Changing a minibinder against SecB, one mutant at a time

The target is the preprotein translocase subunit SecB from Pseudomonadota.

Target sequence: MTDEKLQRAINHLAISDVYLVASEARHGEEFNPKAAHALEGLKVQTMHLARRSEILETDKPDRYLLRIVLGFGVRWISESEVGKDAPQIRAFVEADYVAEYLMDERLEQDAIDAFALQNASYHVWPYWREYLMSQCERLRMPRLILPTKQFPDNQKQ

Starting binder sequence: VLKSTLIAEVSEEDSNGNLVVRRVLYREYDEDDEDEGTFSLEDETEDGSTESTYTADELEEALKNDDDPDADWLLEEVRRYRRR

The predicted pose of the binder on its target:
């Protein structure tokens, strides 16, 4: 069962690091957030992806390092331009983070996959939330305050 | 046994912060068969949710023809799973 695979991952993974691997934050071509009405009527799209995972062996035989790469993104999209062929991206922020875990036995891939978008995303979310808030200010875009994530905990109930 | 793994979540909110749509992409596969399996895409709106199941080819074609910018995020994830 999926819950059993997720619980195995939870039992054998201990978070050891979270860090930024790559990011990009910019205005769209020719967008000026200071122009009159530039920030009115913007739609916001968000993204959250589990890109990949890898297991690294250490110099100790029963000790592994699991790296999970997660992608996050926000786009501000025009919605006020009726008659355009496609929505216009006014600005975006994207970032890839790594969550690293000490792993005390080699897990199968489906347990890792079940853990990645649920639990690893939960561990990275505060870092992404703070990064996004900082980039909104630097780009002079409206502040986006992402809600705290709440994930089901298999040990509850 | 068939398995379902969450691989991507994207959402859109209007200018007032109201949810327009949340799209959740799952990969569905038989744990005894390591082919690419199928994908389920769940679209949640204020009117409720719908779910569609696709082969990888069907989903990639649907996302290529989708004008919504968040479709390109989902398309990239589908292609990444196919390259593994």
């Amino acid at each position: 069962m999926t819950d059993e695979k997720l619980q195995r991952a939870i039992n054998h993974l201990a978070i050891s690091d979270v860090y930024l691997v790559a990011s990009e934050a910019r205005h769209g071509e020719e967008f000026n957030p200071k122009a009159a009405h530039a920030l009115e009527g913007l739609k916001v799209q968000t993204m959250h992806l589990a890109r990949r995972s890898e297991i690294l062996e250490t110099d100790k035989p029963d000790r592994y390092l699991l790296r999970i790469v997660l992608g996050f993104g926000v786009r501000w999209i025009s919605e006020s331009e009726v008659g355009k062929d496609a929505p216009q991206i006014r600005a975006f922020v994207e970032a890839d983070y790594v969550a690293e875990y000490l792993m005390d036995e080699r897990l199968e891939q489906d347990a890792i996959d079940a853990f990645a978008l649920q639990n690893a995303s939960y561990h990275v979310w505060p870092y992404w939330r703070e990064y996004l808030m900082s980039q909104c200010e630097r780009l002079r875009m409206p502040r986006l305050i992402l809600p705290t994530k709440q994930f089901p905990d298999n040990q509850k109930q | 046994v068939l398995k379902s793994t969450l691989i991507a979540e994207v959402s859109e909110e209007d200018s007032n912060g109201n949810l327009v749509v949340r799209r959740v992409l799952y990969r569905e596969y038989d744990e005894d068969d390591e082919d690419e399996g199928t994908f389920s895409l769940e679209d949640e709106t204020e009117d409720g949710s719908t779910e569609s199941t696709y082969t990888a080819d069907e989903l990639e074609e649907a996302l290529k023809n989708d004008d919504d910018p968040d479709a390109d995020w989902l398309l990239e994830e589908v292609r990444r799973y196919r390259r593994r």

Every structure and binding outcome described here is a computational prediction, not a measurement.

1. All told, the I7W/E9Q/E12Y/W73T mutant is predicted to bind far more weakly than the starting design. No reliable binding mode emerges, so only the old contacts offer clues. Binder Ile7 and Glu9, in the first strand, pair through their backbones with target Ala50 and His48, and binder Glu12 forms a salt bridge with target Lys43. Trp73, on the binder's second helix, lies against target Gln45, Thr46, Met47, Gly73 and Arg75 and hydrogen-bonds to target Glu94. Threonine probably cannot cover that surface, though any of the changes could contribute.

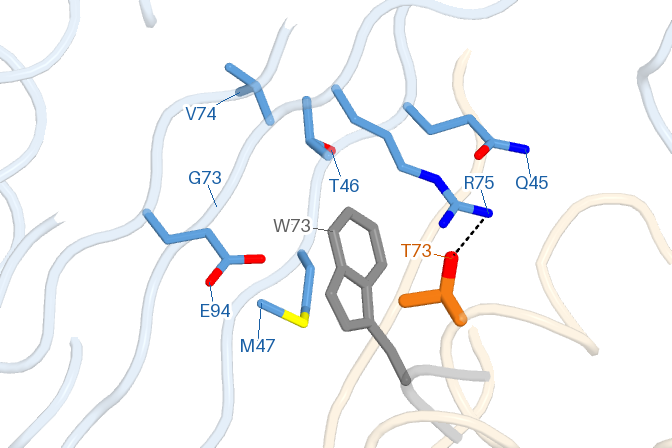
W73T is shown near target Gln45, Met47, Arg75 and Glu94, with the old side chain gray, the new one orange and target residues blue. In every panel, a dashed line is a polar contact in that particular model; the description keeps to bonds found in a majority of the models.

2. With K3L/A8L/D70Q/W73D introduced, predicted affinity falls sharply, and the starting design stays. The binder has no dependable placement. Its Lys3 and Ala8 only grazed the target, and its Asp70 used the backbone to bond to target Gln45. Trading the broad Trp73 ring for a small, charged group is the likeliest cause, but is not isolated here.

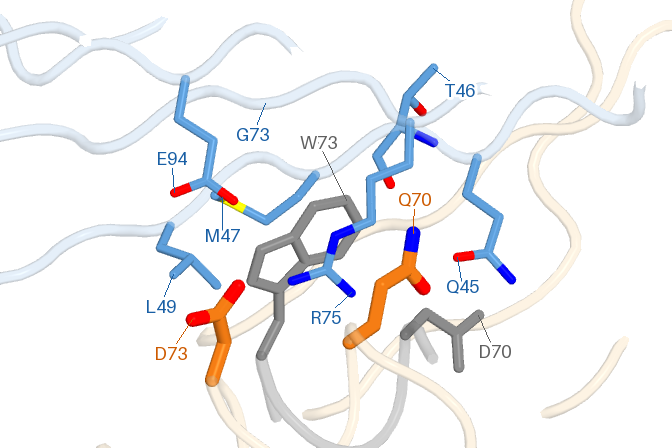
W73D and D70Q are overlaid on the earlier pose, beside target Gln45, Met47, Arg75 and Glu94.

3. With K3E/I7L/E13T/E34Y, the modelled complex seems more tightly bound, and this becomes the best design so far. In a binder loop, Glu34 had no lasting contact, whereas Tyr34 rests against target helix residues Gln109, Asp110 and Asp113 and hydrogen-bonds to Asp113. An uncharged ring plausibly suits this acidic patch, and binder Glu31 also no longer sits near the like charge of target Asp110. Binder Glu3 reaches target Met1 and Thr2, while Leu7 and Thr13 keep the backbone pairing. No single change can claim the gain.

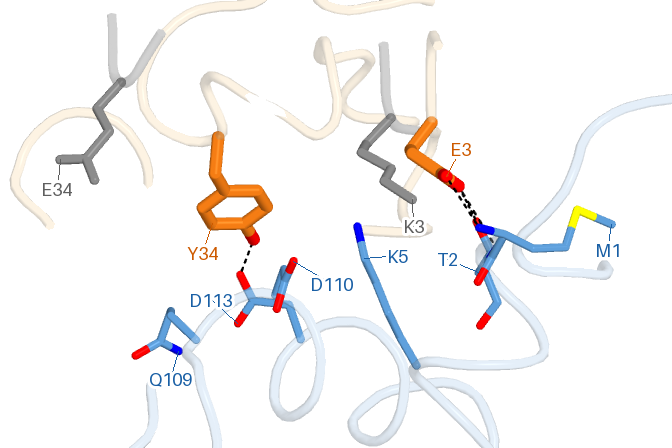
K3E and E34Y appear with target Met1, Thr2, Gln109, Asp110 and Asp113.

4. For T5V/S11T/D43T/Y81W, predicted binding deteriorates greatly relative to the best design so far. The complex has no trustworthy arrangement. Binder Thr5 lay against target Asp113, and binder Ser11 hydrogen-bonded to target Thr46, while the other changed residues made little or no contact. Losing a hydroxyl at position 5 or adding a branch at 11 might disturb the first strand's fit.

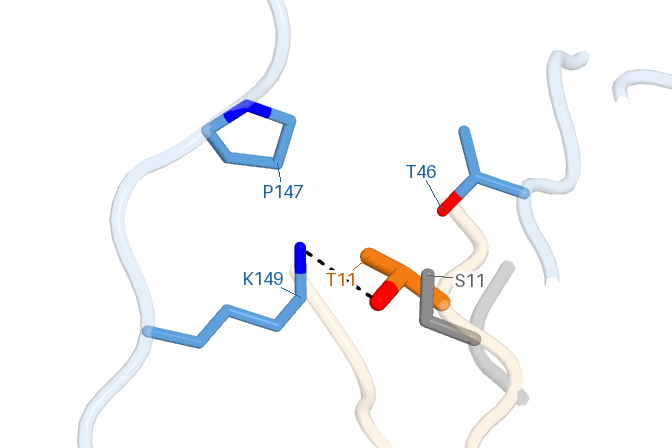
S11T is shown with target Thr46, Pro147 and Lys149.

5. Next to the best design so far, E12L/Y29F/W73Y/R84K is predicted to bind far worse. Its position on the target is uncertain. Leucine cannot keep binder Glu12's salt bridge to target Lys43, and phenylalanine lacks the hydroxyl of binder Tyr29, which hydrogen-bonded to target Lys5. The binder's ring at 73 also shrinks, and its Arg84, a partner of target Asp113, is replaced. Several losses may add up.

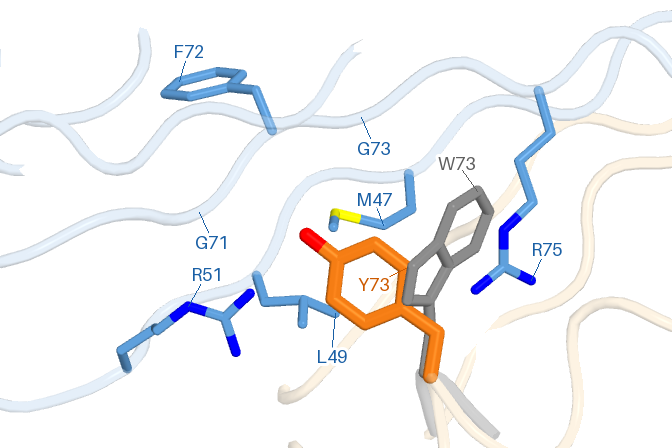
W73Y is overlaid on the earlier pose, near target Met47, Leu49, Gly73 and Arg75.

6. Predicted affinity for N18D/D70L is improved, and both changes are carried forward. On the binder's second helix, Asp70 only brushed target Gln45 and Arg75, whereas Leu70 settles against Gln45. Even a polar residue like glutamine has carbon atoms for leucine to lean on. Binder loop position 18 has no persistent contact either way, so Leu70 is the likelier contributor, although it is not tested alone.

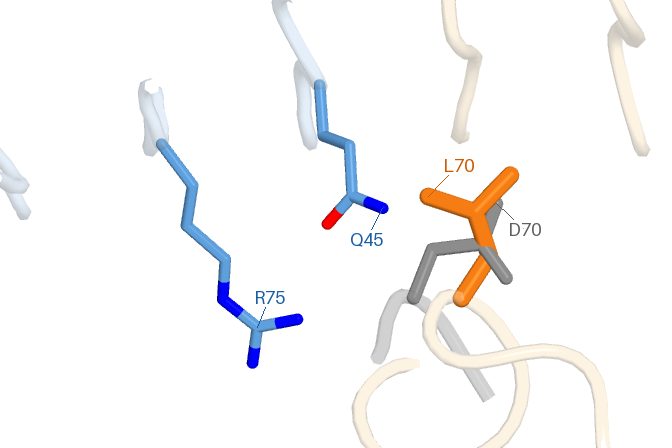
D70L appears beside target Gln45 and Arg75.

7. All told, E9Q/E77K is expected to bind much more weakly, with no credible placement. Binder Glu9 paired with the backbone of target His48, and binder Glu77 leaned on target Leu49. Neither contact needs a negative charge, so they do not explain the loss. One possibility is that the lysine is unwelcome near target Arg51.

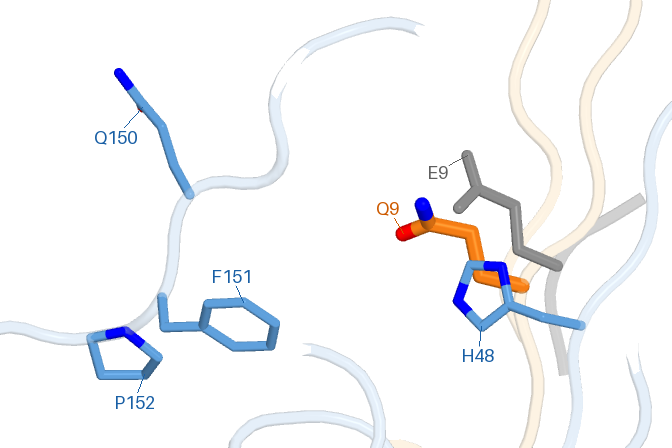
E9Q is shown with target His48, Phe151 and Pro152.

8. With S11L/T13I/D72W/Y81R introduced, computed affinity drops steeply. The binder cannot be placed with confidence. Tryptophan removes the charge that paired binder Asp72 with target Arg75, and the binder's first strand swaps small hydroxyl side chains for greasy ones opposite target Thr46 and Val44. Either could matter.

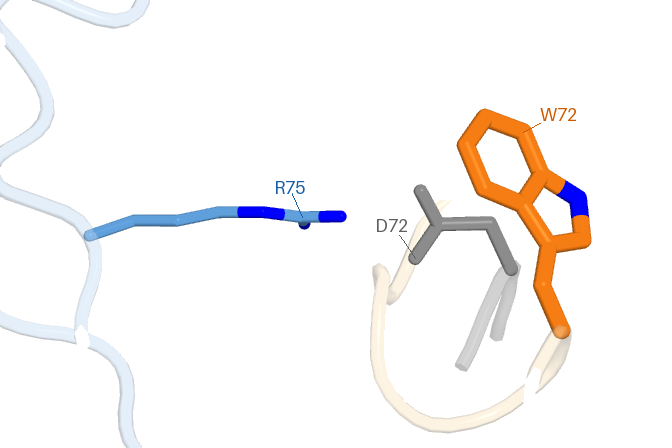
D72W is overlaid on the earlier pose, next to target Arg75.

9. With L6Q/S40A/R80L/Y81M, the modelled complex seems about as tightly bound, and the changes are not kept. Binder Gln6 retains the old leucine's contact with target Leu117 but not with Pro152. Binder Leu80 still touches target Arg51, without the positive charge that Arg80 held near target Arg51 and Arg52. The other positions hardly engage the target. Lost packing and relieved repulsion may cancel.

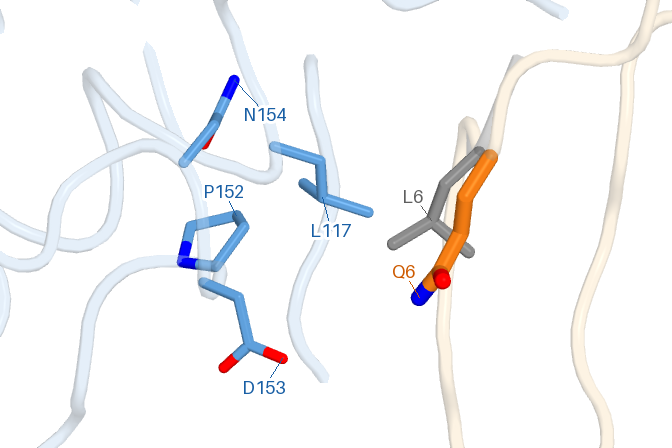
L6Q appears with target Leu117, Pro152 and Asn154.

10. For E3D/A8Y/W73Y/E76Y, predicted binding deteriorates severely, and the binder shifts on the target. Its Tyr73 touches the same residues as the tryptophan did, and its Tyr8 meets target Leu49. Binder position 76 trades a salt bridge with target Arg51 for a hydrogen bond to target Glu94. The first strand loses its salt bridge to target Lys43 and its pairing with target Val44, which the new contacts apparently cannot offset.

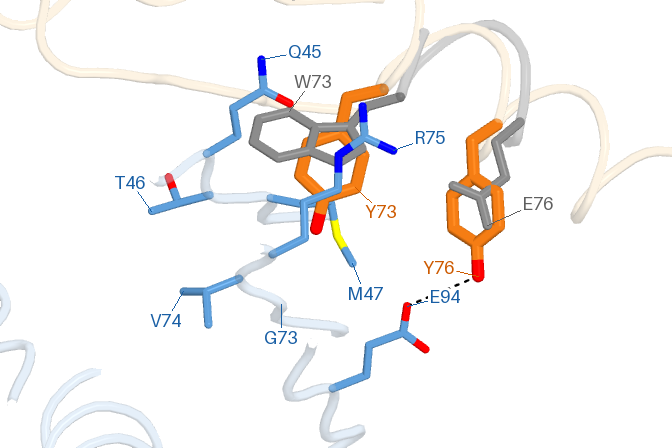
W73Y and E76Y are shown near target Gln45, Met47, Arg75 and Glu94, with the earlier binder overlaid.

11. Next to the best design so far, E3V/E12M is predicted to bind much worse, without a well-defined complex. Binder Glu3 hydrogen-bonded to target Thr2, and binder Glu12 engaged target Lys43 and Gln45. Methionine offers length but no charge. Every replacement of Glu12 accompanies a large loss, suggesting that its salt bridge matters, although other changes are always present.

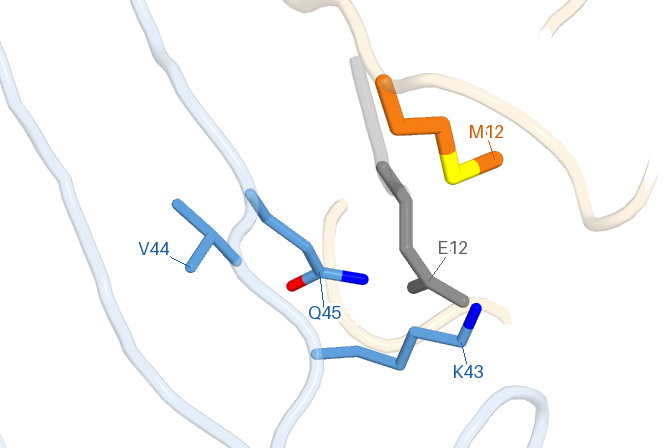
E12M appears beside target Lys43, Val44 and Gln45.

12. Predicted affinity for L70H/E77Y is compromised. Binder His70 and Tyr77 still touch target Gln45 and Leu49, respectively, but the salt bridge from binder Glu76 to target Arg51 disappears, among other rearrangements. That indirect loss may explain more than the contacts at the changed positions do.

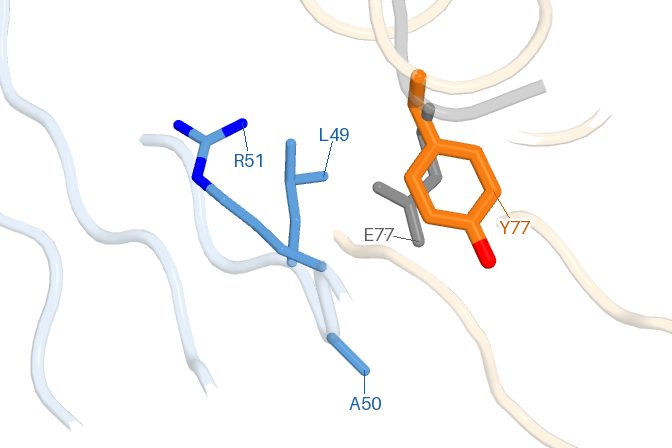
E77Y is shown with target Leu49, Ala50 and Arg51.

13. All told, A8L/E77V is computed to bind far more weakly. Binder Leu8 presses on target Met47 and Leu49, where alanine made little contact, while binder Val77 scarcely reaches Leu49. The binder shifts, and its Leu7 loses backbone pairing with target Ala50. Extra bulk at position 8 may pry the strands apart, which also fits the earlier leucine and tyrosine there.

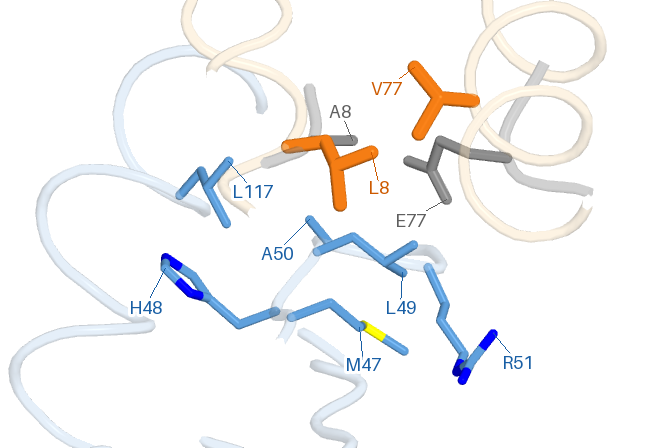
A8L and E77V appear with target Met47, His48, Leu49 and Ala50.

14. With W73E introduced, predicted affinity plunges, and no convincing binding mode remains. This change stands alone, so the loss belongs to binder position 73. Glutamate presumably cannot replace the flat ring spread over target Gln45, Thr46, Met47 and Arg75, even with that arginine's opposite charge nearby.

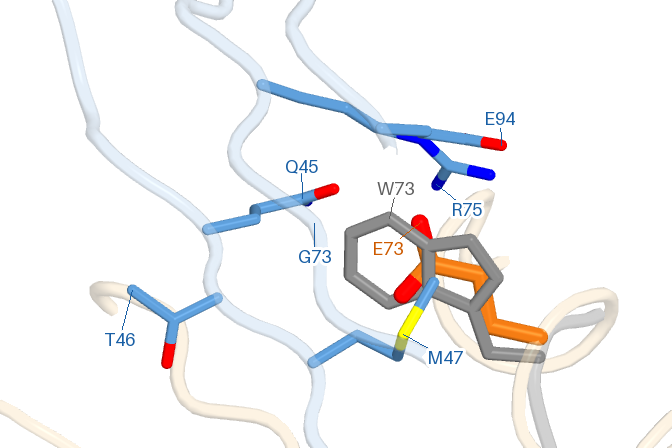
W73E is overlaid on the earlier pose, among target Gln45, Met47, Arg75 and Glu94.

15. With S15R, the modelled complex seems about as tightly bound, so serine stays. Both side chains touch target Gly41 from a binder loop. Arginine gains no salt bridge, which may be why its charge makes little difference.

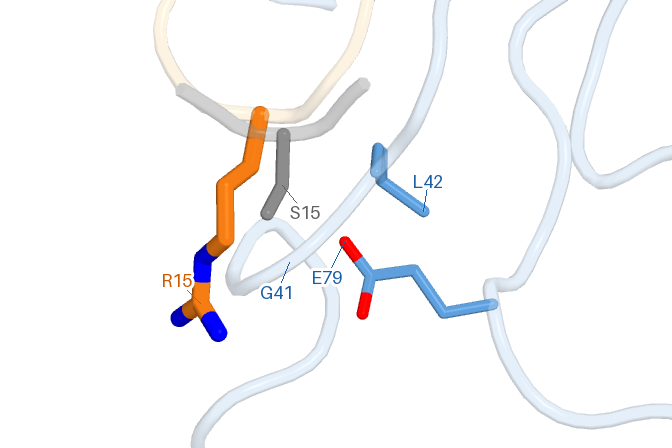
S15R is shown near target Gly41, Leu42 and Glu79.

16. For R80D, predicted binding improves relative to the best design so far, and the change is kept. On the binder's second helix, Arg80 held a positive charge near target Arg51 and Arg52. Asp80 keeps the contact with Arg51 and forms a salt bridge to it. Turning repulsion into attraction probably explains the gain, whereas the earlier leucine could only remove the repulsion. Binder Glu77 also exchanges its contact with target Leu49 for a hydrogen bond to the backbone of target Ala50.

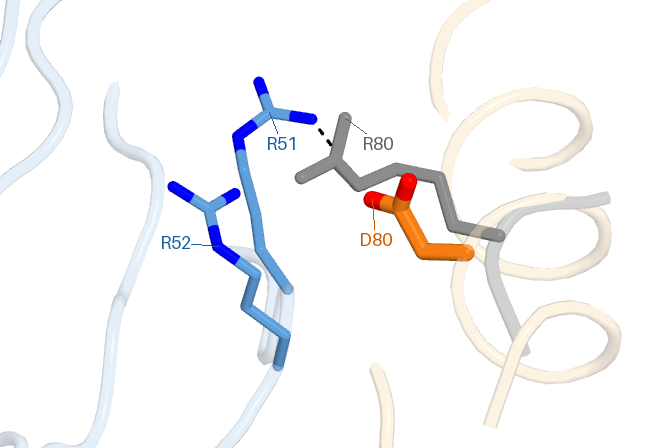
R80D appears beside target Arg51 and Arg52.

17. Next to the best design so far, T5I is predicted to bind far worse. Binder Ile5 touches target Asp110 as well as threonine's partner, Asp113. The binder shifts, however, and its Ser4 and Leu6 lose hydrogen bonds to Asn154 in the target's tail. A nonpolar side chain seems ill suited to this acidic spot, consistent with the earlier valine.

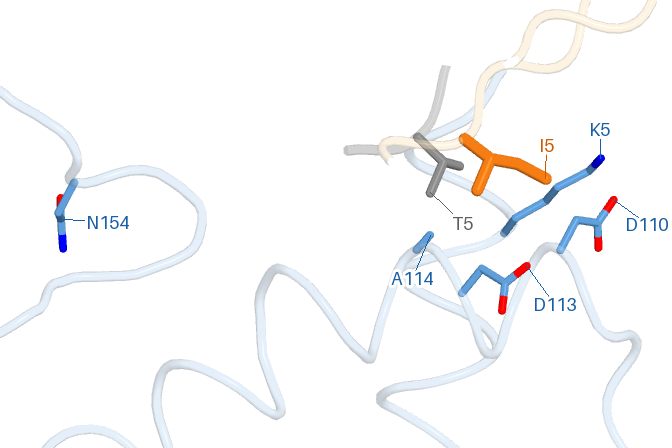
T5I is shown with target Asp110, Asp113, Ala114 and Asn154.

The best design overall is mutant 16, which carries K3E/I7L/E13T/N18D/E34Y/D70L/R80D. It is predicted to bind far better than the starting design, with a confidently modelled interface.

Final binder sequence: VLESTLLAEVSETDSNGDLVVRRVLYREYDEDDYDEGTFSLEDETEDGSTESTYTADELEEALKNDDDPLADWLLEEVRDYRRR

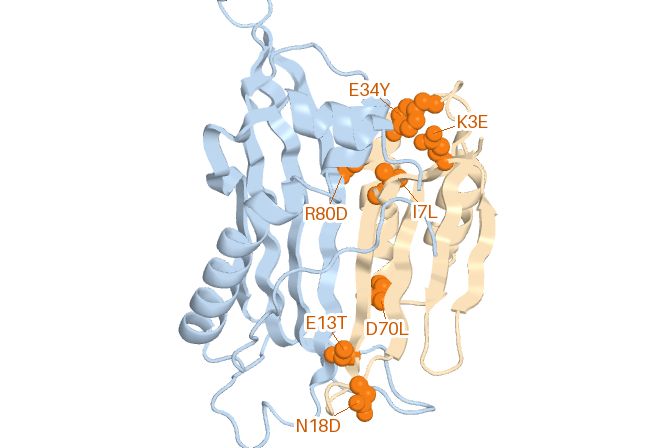
The final complex has the target in pale blue, the binder in pale orange and side chains that differ from the start as orange spheres.

The predictions favor a binder whose first strand pairs, through the backbone at positions 7, 9, 11 and 13, with target Ala50, His48, Thr46 and Val44. Along that strand they favor a small, polar Thr5 and, on evidence from combined changes, a small Ala8 and an acidic Glu12 facing target Lys43.

On the binder's second helix, they favor the broad ring of Trp73 over target Gln45, Met47 and Arg75, and an acidic residue at 80 facing target Arg51. Less directly supported are binder Asp72 and Glu76 opposite those arginines, Leu70 against target Gln45, and the loop residue Tyr34 on the target's acidic helix. The predictions argue against replacing Trp73, making binder position 5 greasy or leaving a positive charge at 80, and against added bulk that gains local contacts at the cost of strand pairing.